Designing a minibinder for a bacterial YdhG-like protein

This site on a bacterial YdhG-like domain-containing protein poses a mixed chemical problem. Aromatic rings and a methionine lie among histidines, lysines and arginines, so a binder must cover greasy surface while accommodating polar and charged groups.

Target sequence: MWTCPKCGRTFKHENQSHYCGEVHTIKEYIETFDEEQRAYLSEVYDILKSVLPDTTEKISWRMPTFYKHHNLIHFAGFKKHIGLYPGADGVAAFASQCEEKGFKYSKGAIQIPYQKPLPKAFIMDLAKWCLENYQ

Starting three-helix minibinder: QQKIFEEFKKAFKKLFKKSKEGDFEDTAEELFTAVTSEESKANPKLQEELEALFDEAMNILENQ

In silico complex, binder last:
């Protein structure tokens, strides 16, 4: 049994991966990943920030979130891909582009495999769509 | 509405059963997908309640 010294939560395994209560910003979230994933997630963050400059950044649903009157778009890091969460309407609007690019998607999620370069134009367009349509 | 809250509860229960059989990362992503698919339908009070339920779900998943 192991107790996290930062948040005080107890787990079965020493140094078990978990959402620690000390993650309050997107930068703090990104810092919890290894070097390679941090680089990809930082790039996603920079892309989103560049097209969403007048929005609130927060953690919602334990994910990096851009907010303006409503949650606009979330993202999360996984072992082999980035999850983008633009809401069901956002996925529906971009489903054809997902199919063209080979991105897996579901009702509320798009998976972008870690790749170089990241599909910057796609991410920018998706975020702009969310900003324009969620008012 | 009350109906949206019950649908979220159903989805979370299903994912909890699946999480005992599957990989943590896959199950966590399915939870993220579920909440973001329906969050626009929730008023602010319902949203707050659903996020609390989601946090409890994630704590349980992390302790498996």
């Amino acid at each position: 049994m192991w107790t996290c010294p930062k948040c005080g939560r107890t787990f079965k395994h020493e140094n078990q991966s978990h959402y620690c209560g000390e993650v309050h910003t997107i930068k703090e979230y990104i810092e919890t990943f290894d070097e390679e994933q941090r680089a990809y997630l930082s790039e996603v963050y920079d892309i989103l920030k560049s097209v969403l400059p007048d929005t609130t950044e927060k953690i919602s649903w334990r994910m990096p979130t851009f907010y303006k009157h409503h949650n606009l778009i979330h993202f999360a890091g996984f072992k082999k891909h980035i999850g983008l969460y633009p809401g069901a309407d956002g996925v529906a609007a971009f489903a054809s582009q997902c199919e063209e690019k080979g991105f897996k998607y579901s009702k509320g999620a798009i998976q972008i495999p870690y790749q170089k370069p990241l599909p910057k134009a796609f991410i920018m367009d998706l975020a702009k769509w969310c900003l324009e349509n969620y008012q | 509405q009350q109906k949206i809250f019950e649908e979220f509860k159903k989805a979370f229960k299903k994912l909890f059963k699946k999480s005992k059989e599957g990989d943590f990362e896959d199950t966590a992503e399915e939870l993220f997908t579920a909440v973001t698919s329906e969050e626009s339908k929730a008023n602010p009070k319902l949203q707050e309640e659903l996020e609390a339920l989601f946090d409890e779900a994630m704590n349980i998943l992390e302790n498996q």

All structures and binding effects described here are computed predictions rather than laboratory measurements. Each variant is made from, and compared with, the template, meaning the best design so far. Mutations always belong to the binder, and they carry forward only when a variant becomes the template.

Problem: Is the Q47F, D55N variant predicted to bind less well than the starting design?

Solution: Yes, less well. In helix 3, F47 settles against target W61, which Q47 only grazed, but neutral N55 gives up the salt bridge to target R62, and the binder shifts. The lost charge pairing may outweigh the added aromatic contact.

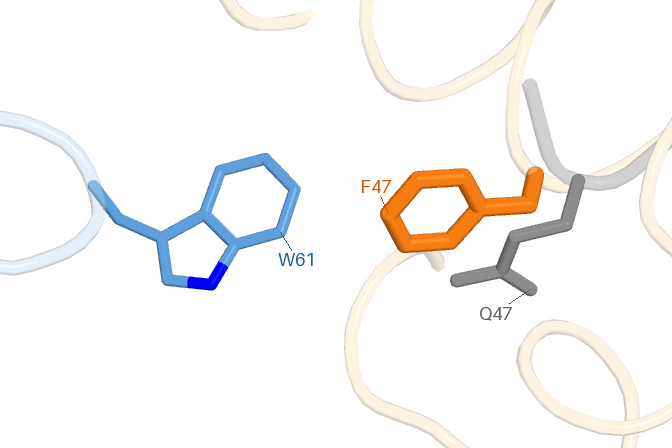
Q47F near target W61, with the old binder laid onto the new pose, the old side chain gray, the new one orange and target residues blue. The close-ups each come from a single predicted structure, whose polar contacts are dashed; the discussion ignores those that don't recur across predictions.

Problem: Do E38P and N59Q make the binder stick better in the prediction?

Solution: No, predicted binding is far worse. P38 loses the salt bridge to target K107, Q59 loses hydrogen bonds to target R9 and R62, and the pose moves. Proline lacks a backbone amide hydrogen and may also distort helix 2.

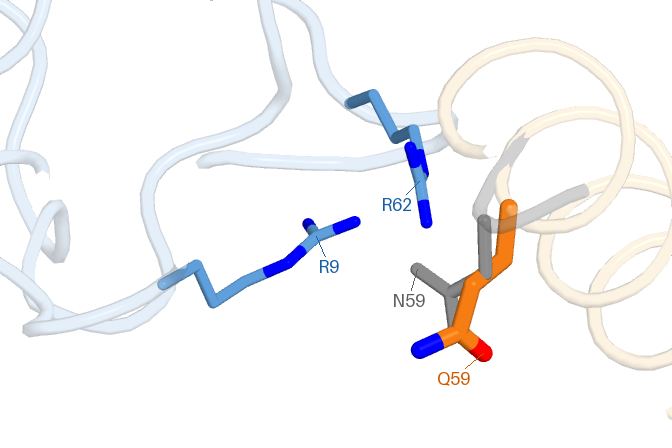
N59Q beside target R9 and R62.

Problem: Should we worry that F32L and L61V might harm binding?

Solution: No, they are predicted to enhance it, and this variant becomes the template. In helix 2, L32 keeps its packing against target M63 and Y85 while giving up A76 and F78. Position 61 makes no lasting contact before or after, and binder D23 gains a salt bridge to target K79. Leucine may fit this hydrophobic patch more comfortably, although neither mutation is tested alone.

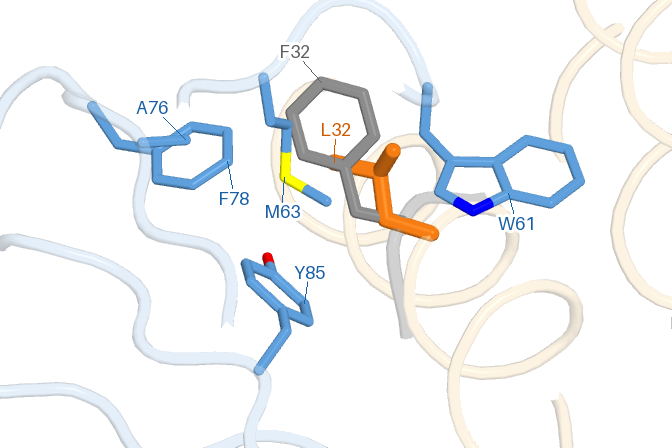
F32L among target W61, M63, A76, F78 and Y85.

Problem: Is the E29Q, M58Q variant expected to bind less well than the template?

Solution: Yes, far less well. In the template, E29 hydrogen-bonds to target H81 and Q111, while M58 rests against target R62. The variant cannot be placed reliably on the target, so it offers no new contacts to explain the decline.

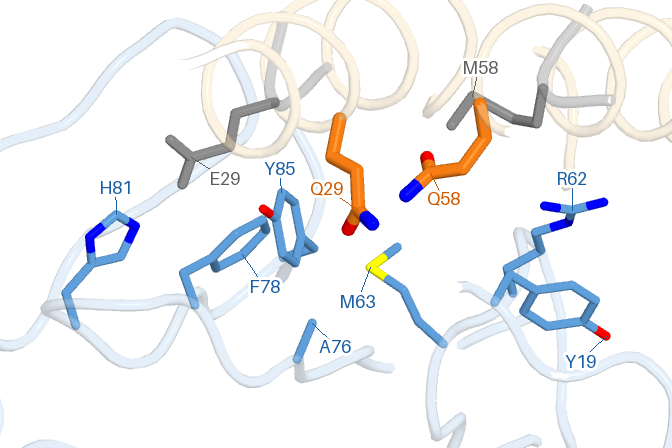
E29Q and M58Q with target R62, F78, H81 and Y85.

Problem: Would T36Q with E39W improve predicted binding?

Solution: No, it makes it worse. Q36 moves from target W61 and H74 to M63 and Y85. W39 lies against target N71 and G87, without the hydrogen bonds that glutamate made to W61, N71 and H74. Bulk may be a poor substitute for that polar network.

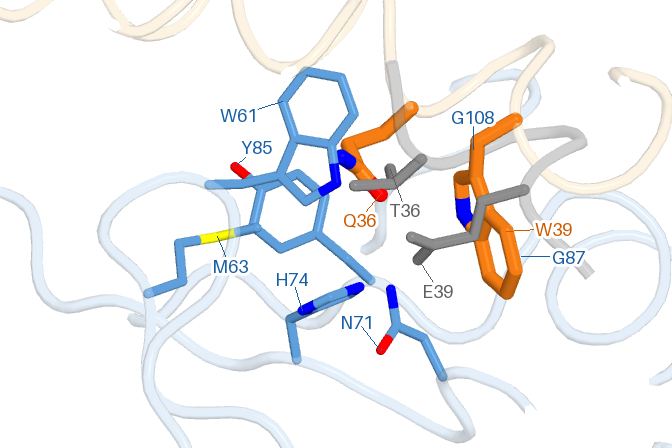
T36Q and E39W with target W61, M63, N71, H74, Y85 and G87.

Problem: Is there reason to fear for binding with L32M and D55Q?

Solution: Yes, binding is predicted to worsen. M32 touches target M63 and Y85 just as leucine does. Q55 hydrogen-bonds to target R62 but cannot form the salt bridge, and binder D23 loses its bridge to target K79. Reduced charge pairing is a plausible cause.

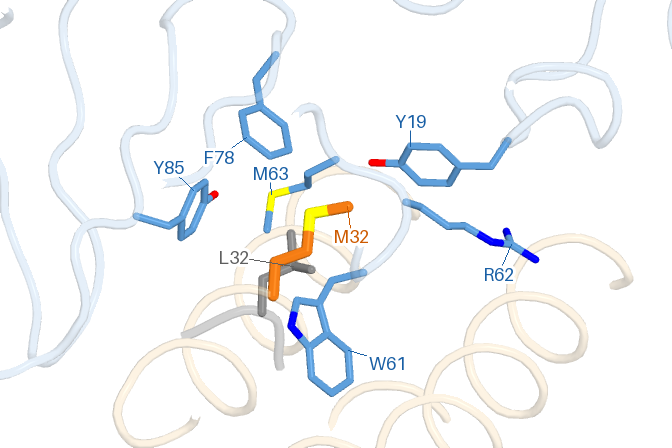
L32M near target M63, F78 and Y85.

Problem: Does the E7K, D23P variant have weaker computed binding than the template?

Solution: Yes, much weaker. In helix 1, E7 paired with target K107, whereas K7 puts a like charge beside it. In the loop, P23 loses the bridge to target K79. Both changes probably work against the attraction to these lysines.

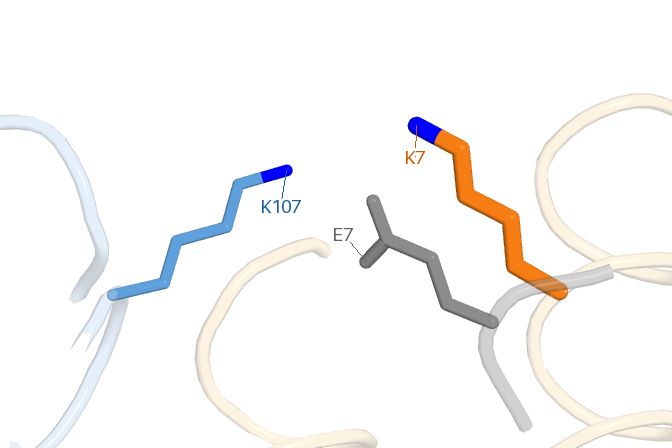
E7K beside target K107.

Problem: Do E29M, L32H and E38Q give a tighter modelled grip on the target?

Solution: No, predicted binding falls sharply. M29 packs against target M63, F78 and Y85 but forfeits the hydrogen bonds to H81 and Q111. H32 brings a polar ring into leucine's hydrophobic patch, Q38 loses the bridge to target K107, and the binder shifts. Any of these could contribute.

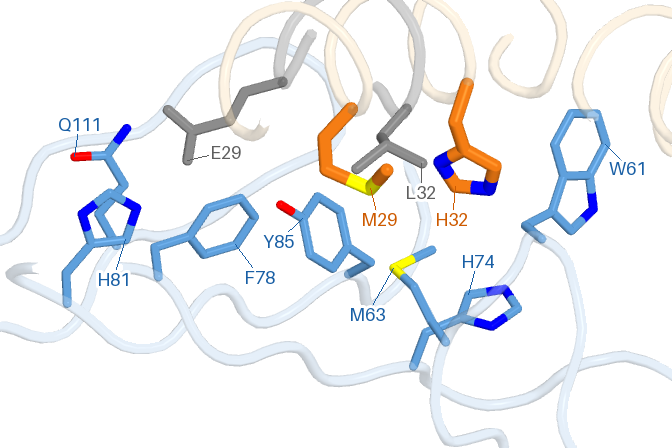
E29M and L32H among target W61, M63, F78, H81, Y85 and Q111.

Problem: Should E25K, E29N and L50A raise concern about binding?

Solution: Yes, it is predicted to worsen greatly. In helix 2, K25 still touches target F78 but loses its hold on K79, perhaps through charge repulsion. The shorter N29 hydrogen-bonds to target Y85 instead of H81 and Q111. In helix 3, A50 still meets target W61, though with a smaller side chain.

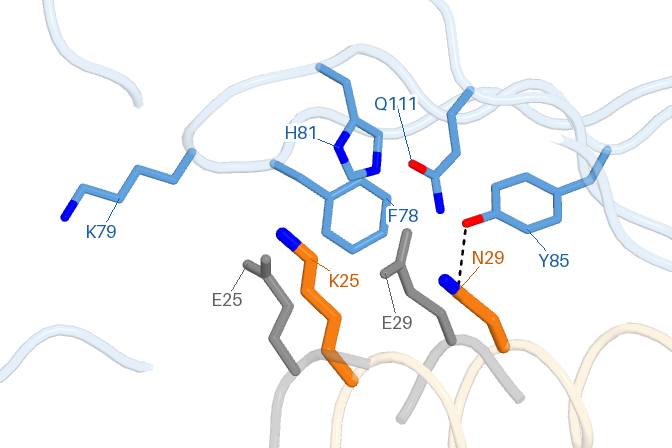
E29N and E25K with target F78, K79, H81, Y85 and Q111.

Problem: Is the S37D, S40T, D55E variant predicted to bind less well than the template?

Solution: Yes, by a wide margin. D37 gains a salt bridge to target K107 but loses the backbone hydrogen bond to A88. T40 leaves target Y134, and E55 keeps the bridge to target R62 without the accompanying backbone hydrogen bond. Favorable charge apparently cannot make up for altered local geometry.

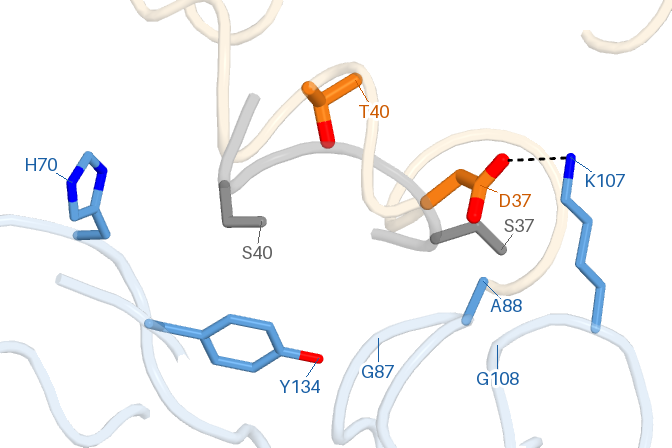
S37D and S40T near target A88, K107 and Y134.

Problem: Would E29R, F54Y and E62R be expected to make the binder stick better?

Solution: No, predicted binding is far worse. In the template, E29 bonds to target H81 and Q111, F54 lies against target W61 and R62, and E62 pairs with target R9 and R62. No trustworthy arrangement emerges for the variant, so repulsion between binder and target arginines is only a possibility.

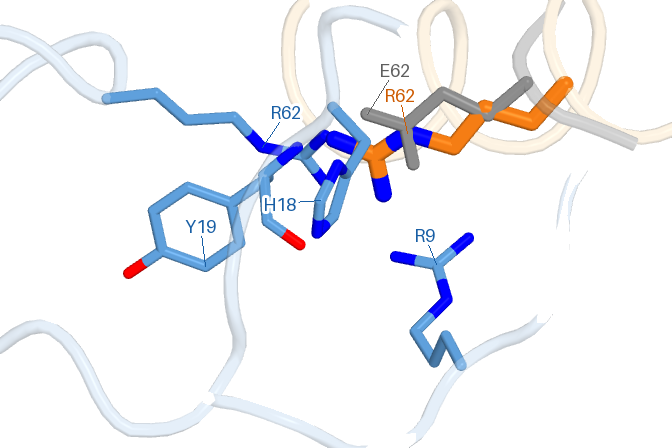
E62R near target R9, H18, Y19 and R62, with the variant laid onto the earlier design's pose.

Problem: Should we worry about what E7S and L50F do to binding?

Solution: Yes, a large decline is predicted. S7 loses the salt bridge to target K107. F50 keeps contact with target W61, but binder F54 loses its own, which suggests crowding around that ring. Links to target K79 and A88 also disappear.

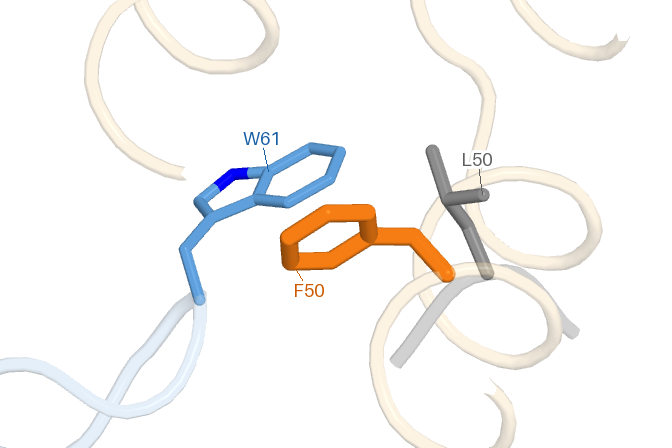
L50F beside target W61, with the old binder laid onto the new pose.

Problem: Is the F24Y, E39Q, N63A variant expected to bind less well than the template?

Solution: No, it is predicted to bind better and becomes the template. Q39 preserves the hydrogen bonds to target W61, N71 and H74, so this network seems not to need a charge. Loop position 24 still has no stable contact, and position 63 brushes target K12 instead of R9. Binder E51 gains packing against target S60, and binder Q64 a backbone hydrogen bond to target K12. No single mutation can be credited.

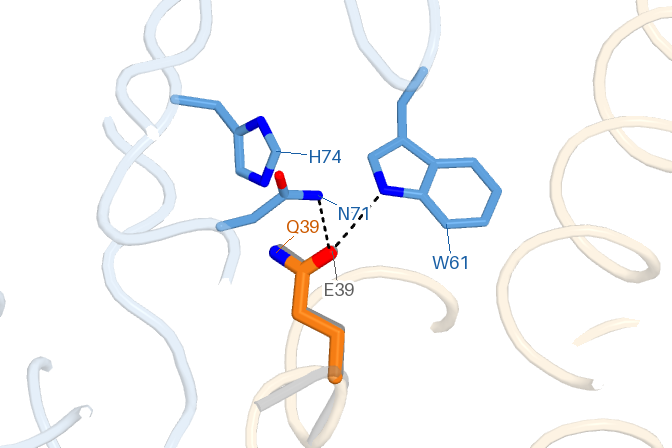
E39Q with target W61, N71 and H74.

Problem: Do Q39A and D55S strengthen computed binding?

Solution: No, they weaken it greatly. Alanine cannot make glutamine's hydrogen bonds to target W61, N71 and H74. S55 still hydrogen-bonds to target R62, but the salt bridge is gone. Both helices thus lose polar contacts, which probably accounts for the drop.

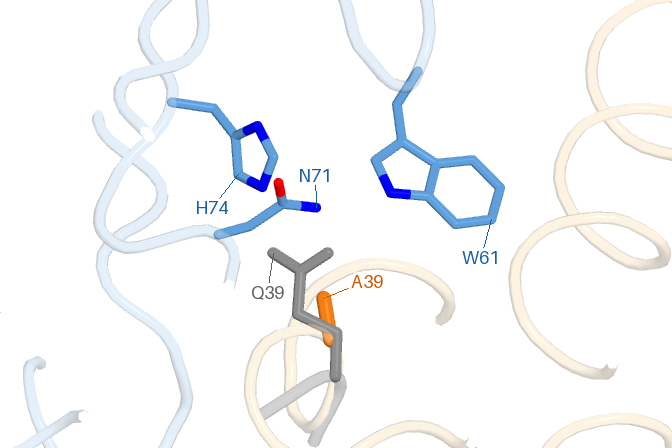
Q39A with target W61, N71 and H74.

Problem: Are E38M and S40I a cause for concern?

Solution: Yes, binding is expected to be far worse. M38 loses the bridge to target K107, I40 loses contact with target Y134, and neither finds a steady new partner. Nearby, binder K41 loses its bridge to target D89. This stretch of helix 2 seems to offer these greasy side chains little to pack against.

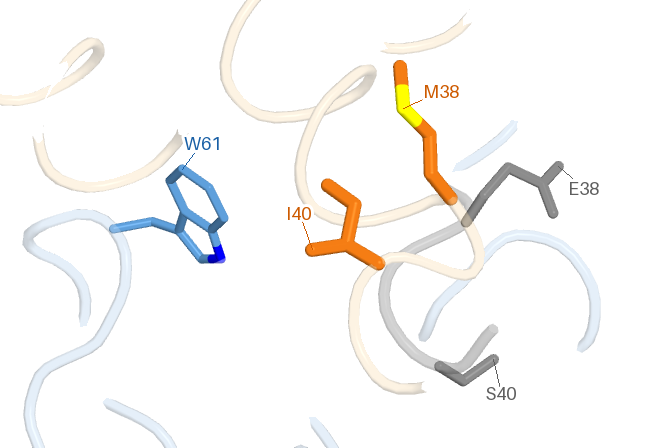
S40I and E38M with target W61, the old binder laid onto the new pose.

Problem: Does the L32F, Q47F, N59D variant have weaker modelled binding than the template?

Solution: Yes, far weaker. F32 adds contact with target F78, F47 packs against target W61, and D59 exchanges hydrogen bonds for salt bridges with target R9 and R62. These contacts look favorable and do not explain the result, though binder S37 does lose touch with target K107.

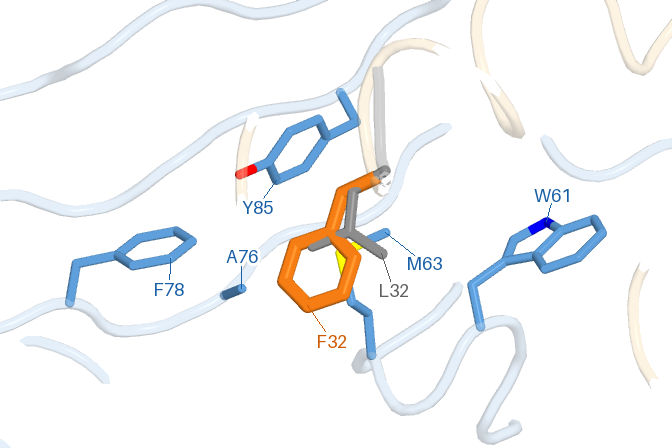
L32F among target W61, M63, A76, F78 and Y85.

Problem: Do S37A and L50V make the binder stick better in the prediction?

Solution: Yes, predicted binding improves, and both mutations are kept. A37 retains the backbone hydrogen bond to target A88 while no longer leaning on K107. V50 still touches target W61, and binder I4 now joins it. The smaller valine may make room for helix 1, although the two mutations are not separated.

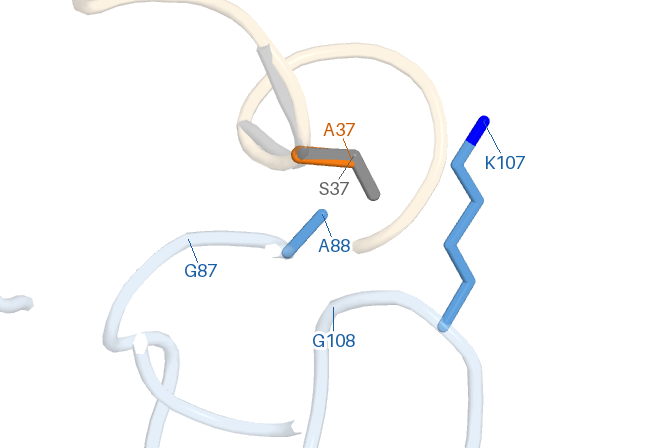
S37A near target G87, A88, K107 and G108.

The best design overall carries F24Y, F32L, S37A, E39Q, L50V, L61V and N63A, and is predicted to bind far better than the starting design.

Final sequence: QQKIFEEFKKAFKKLFKKSKEGDYEDTAEELLTAVTAEQSKANPKLQEEVEALFDEAMNIVEAQ

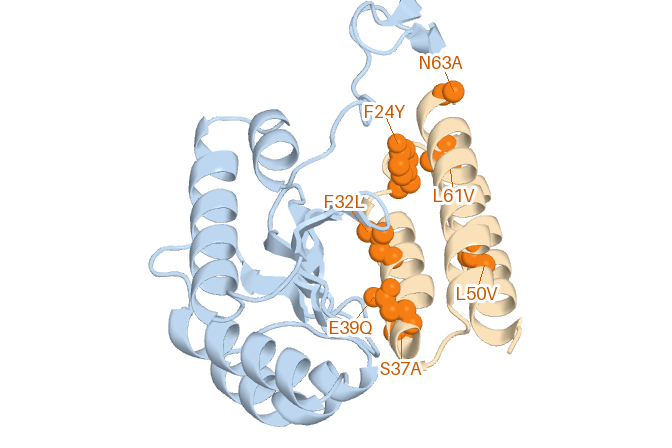
The final complex, with the target pale blue, the binder pale orange and side chains that differ from the start as orange spheres.

Because every variant combines mutations, the preferences of individual positions remain inferences. The predictions favor moderately sized hydrophobic side chains at the center of the interface: binder L32 against target M63, F78 and Y85, and binder V50 against target W61, supported by binder I4, V35, T36 and F54.

Around this center, they favor acidic groups and well-placed hydrogen bonds. Binder D23 pairs with target K79, binder E38 with target K107, binder D55 with target R62, and binder E62 with target R9 and R62. Glutamate at position 29 reaches target H81 and Q111, while glutamine at 39 serves target W61, N71 and H74. Small residues, alanine at 37 and serine at 40, suit the approach to target A88 and Y134.

The predictions argue against removing or reversing the acidic charges, including that of binder E7, or lengthening D55. They also disfavor phenylalanine at 32, 47 or 50, and proline or hydrophobic replacements at 38 through 40.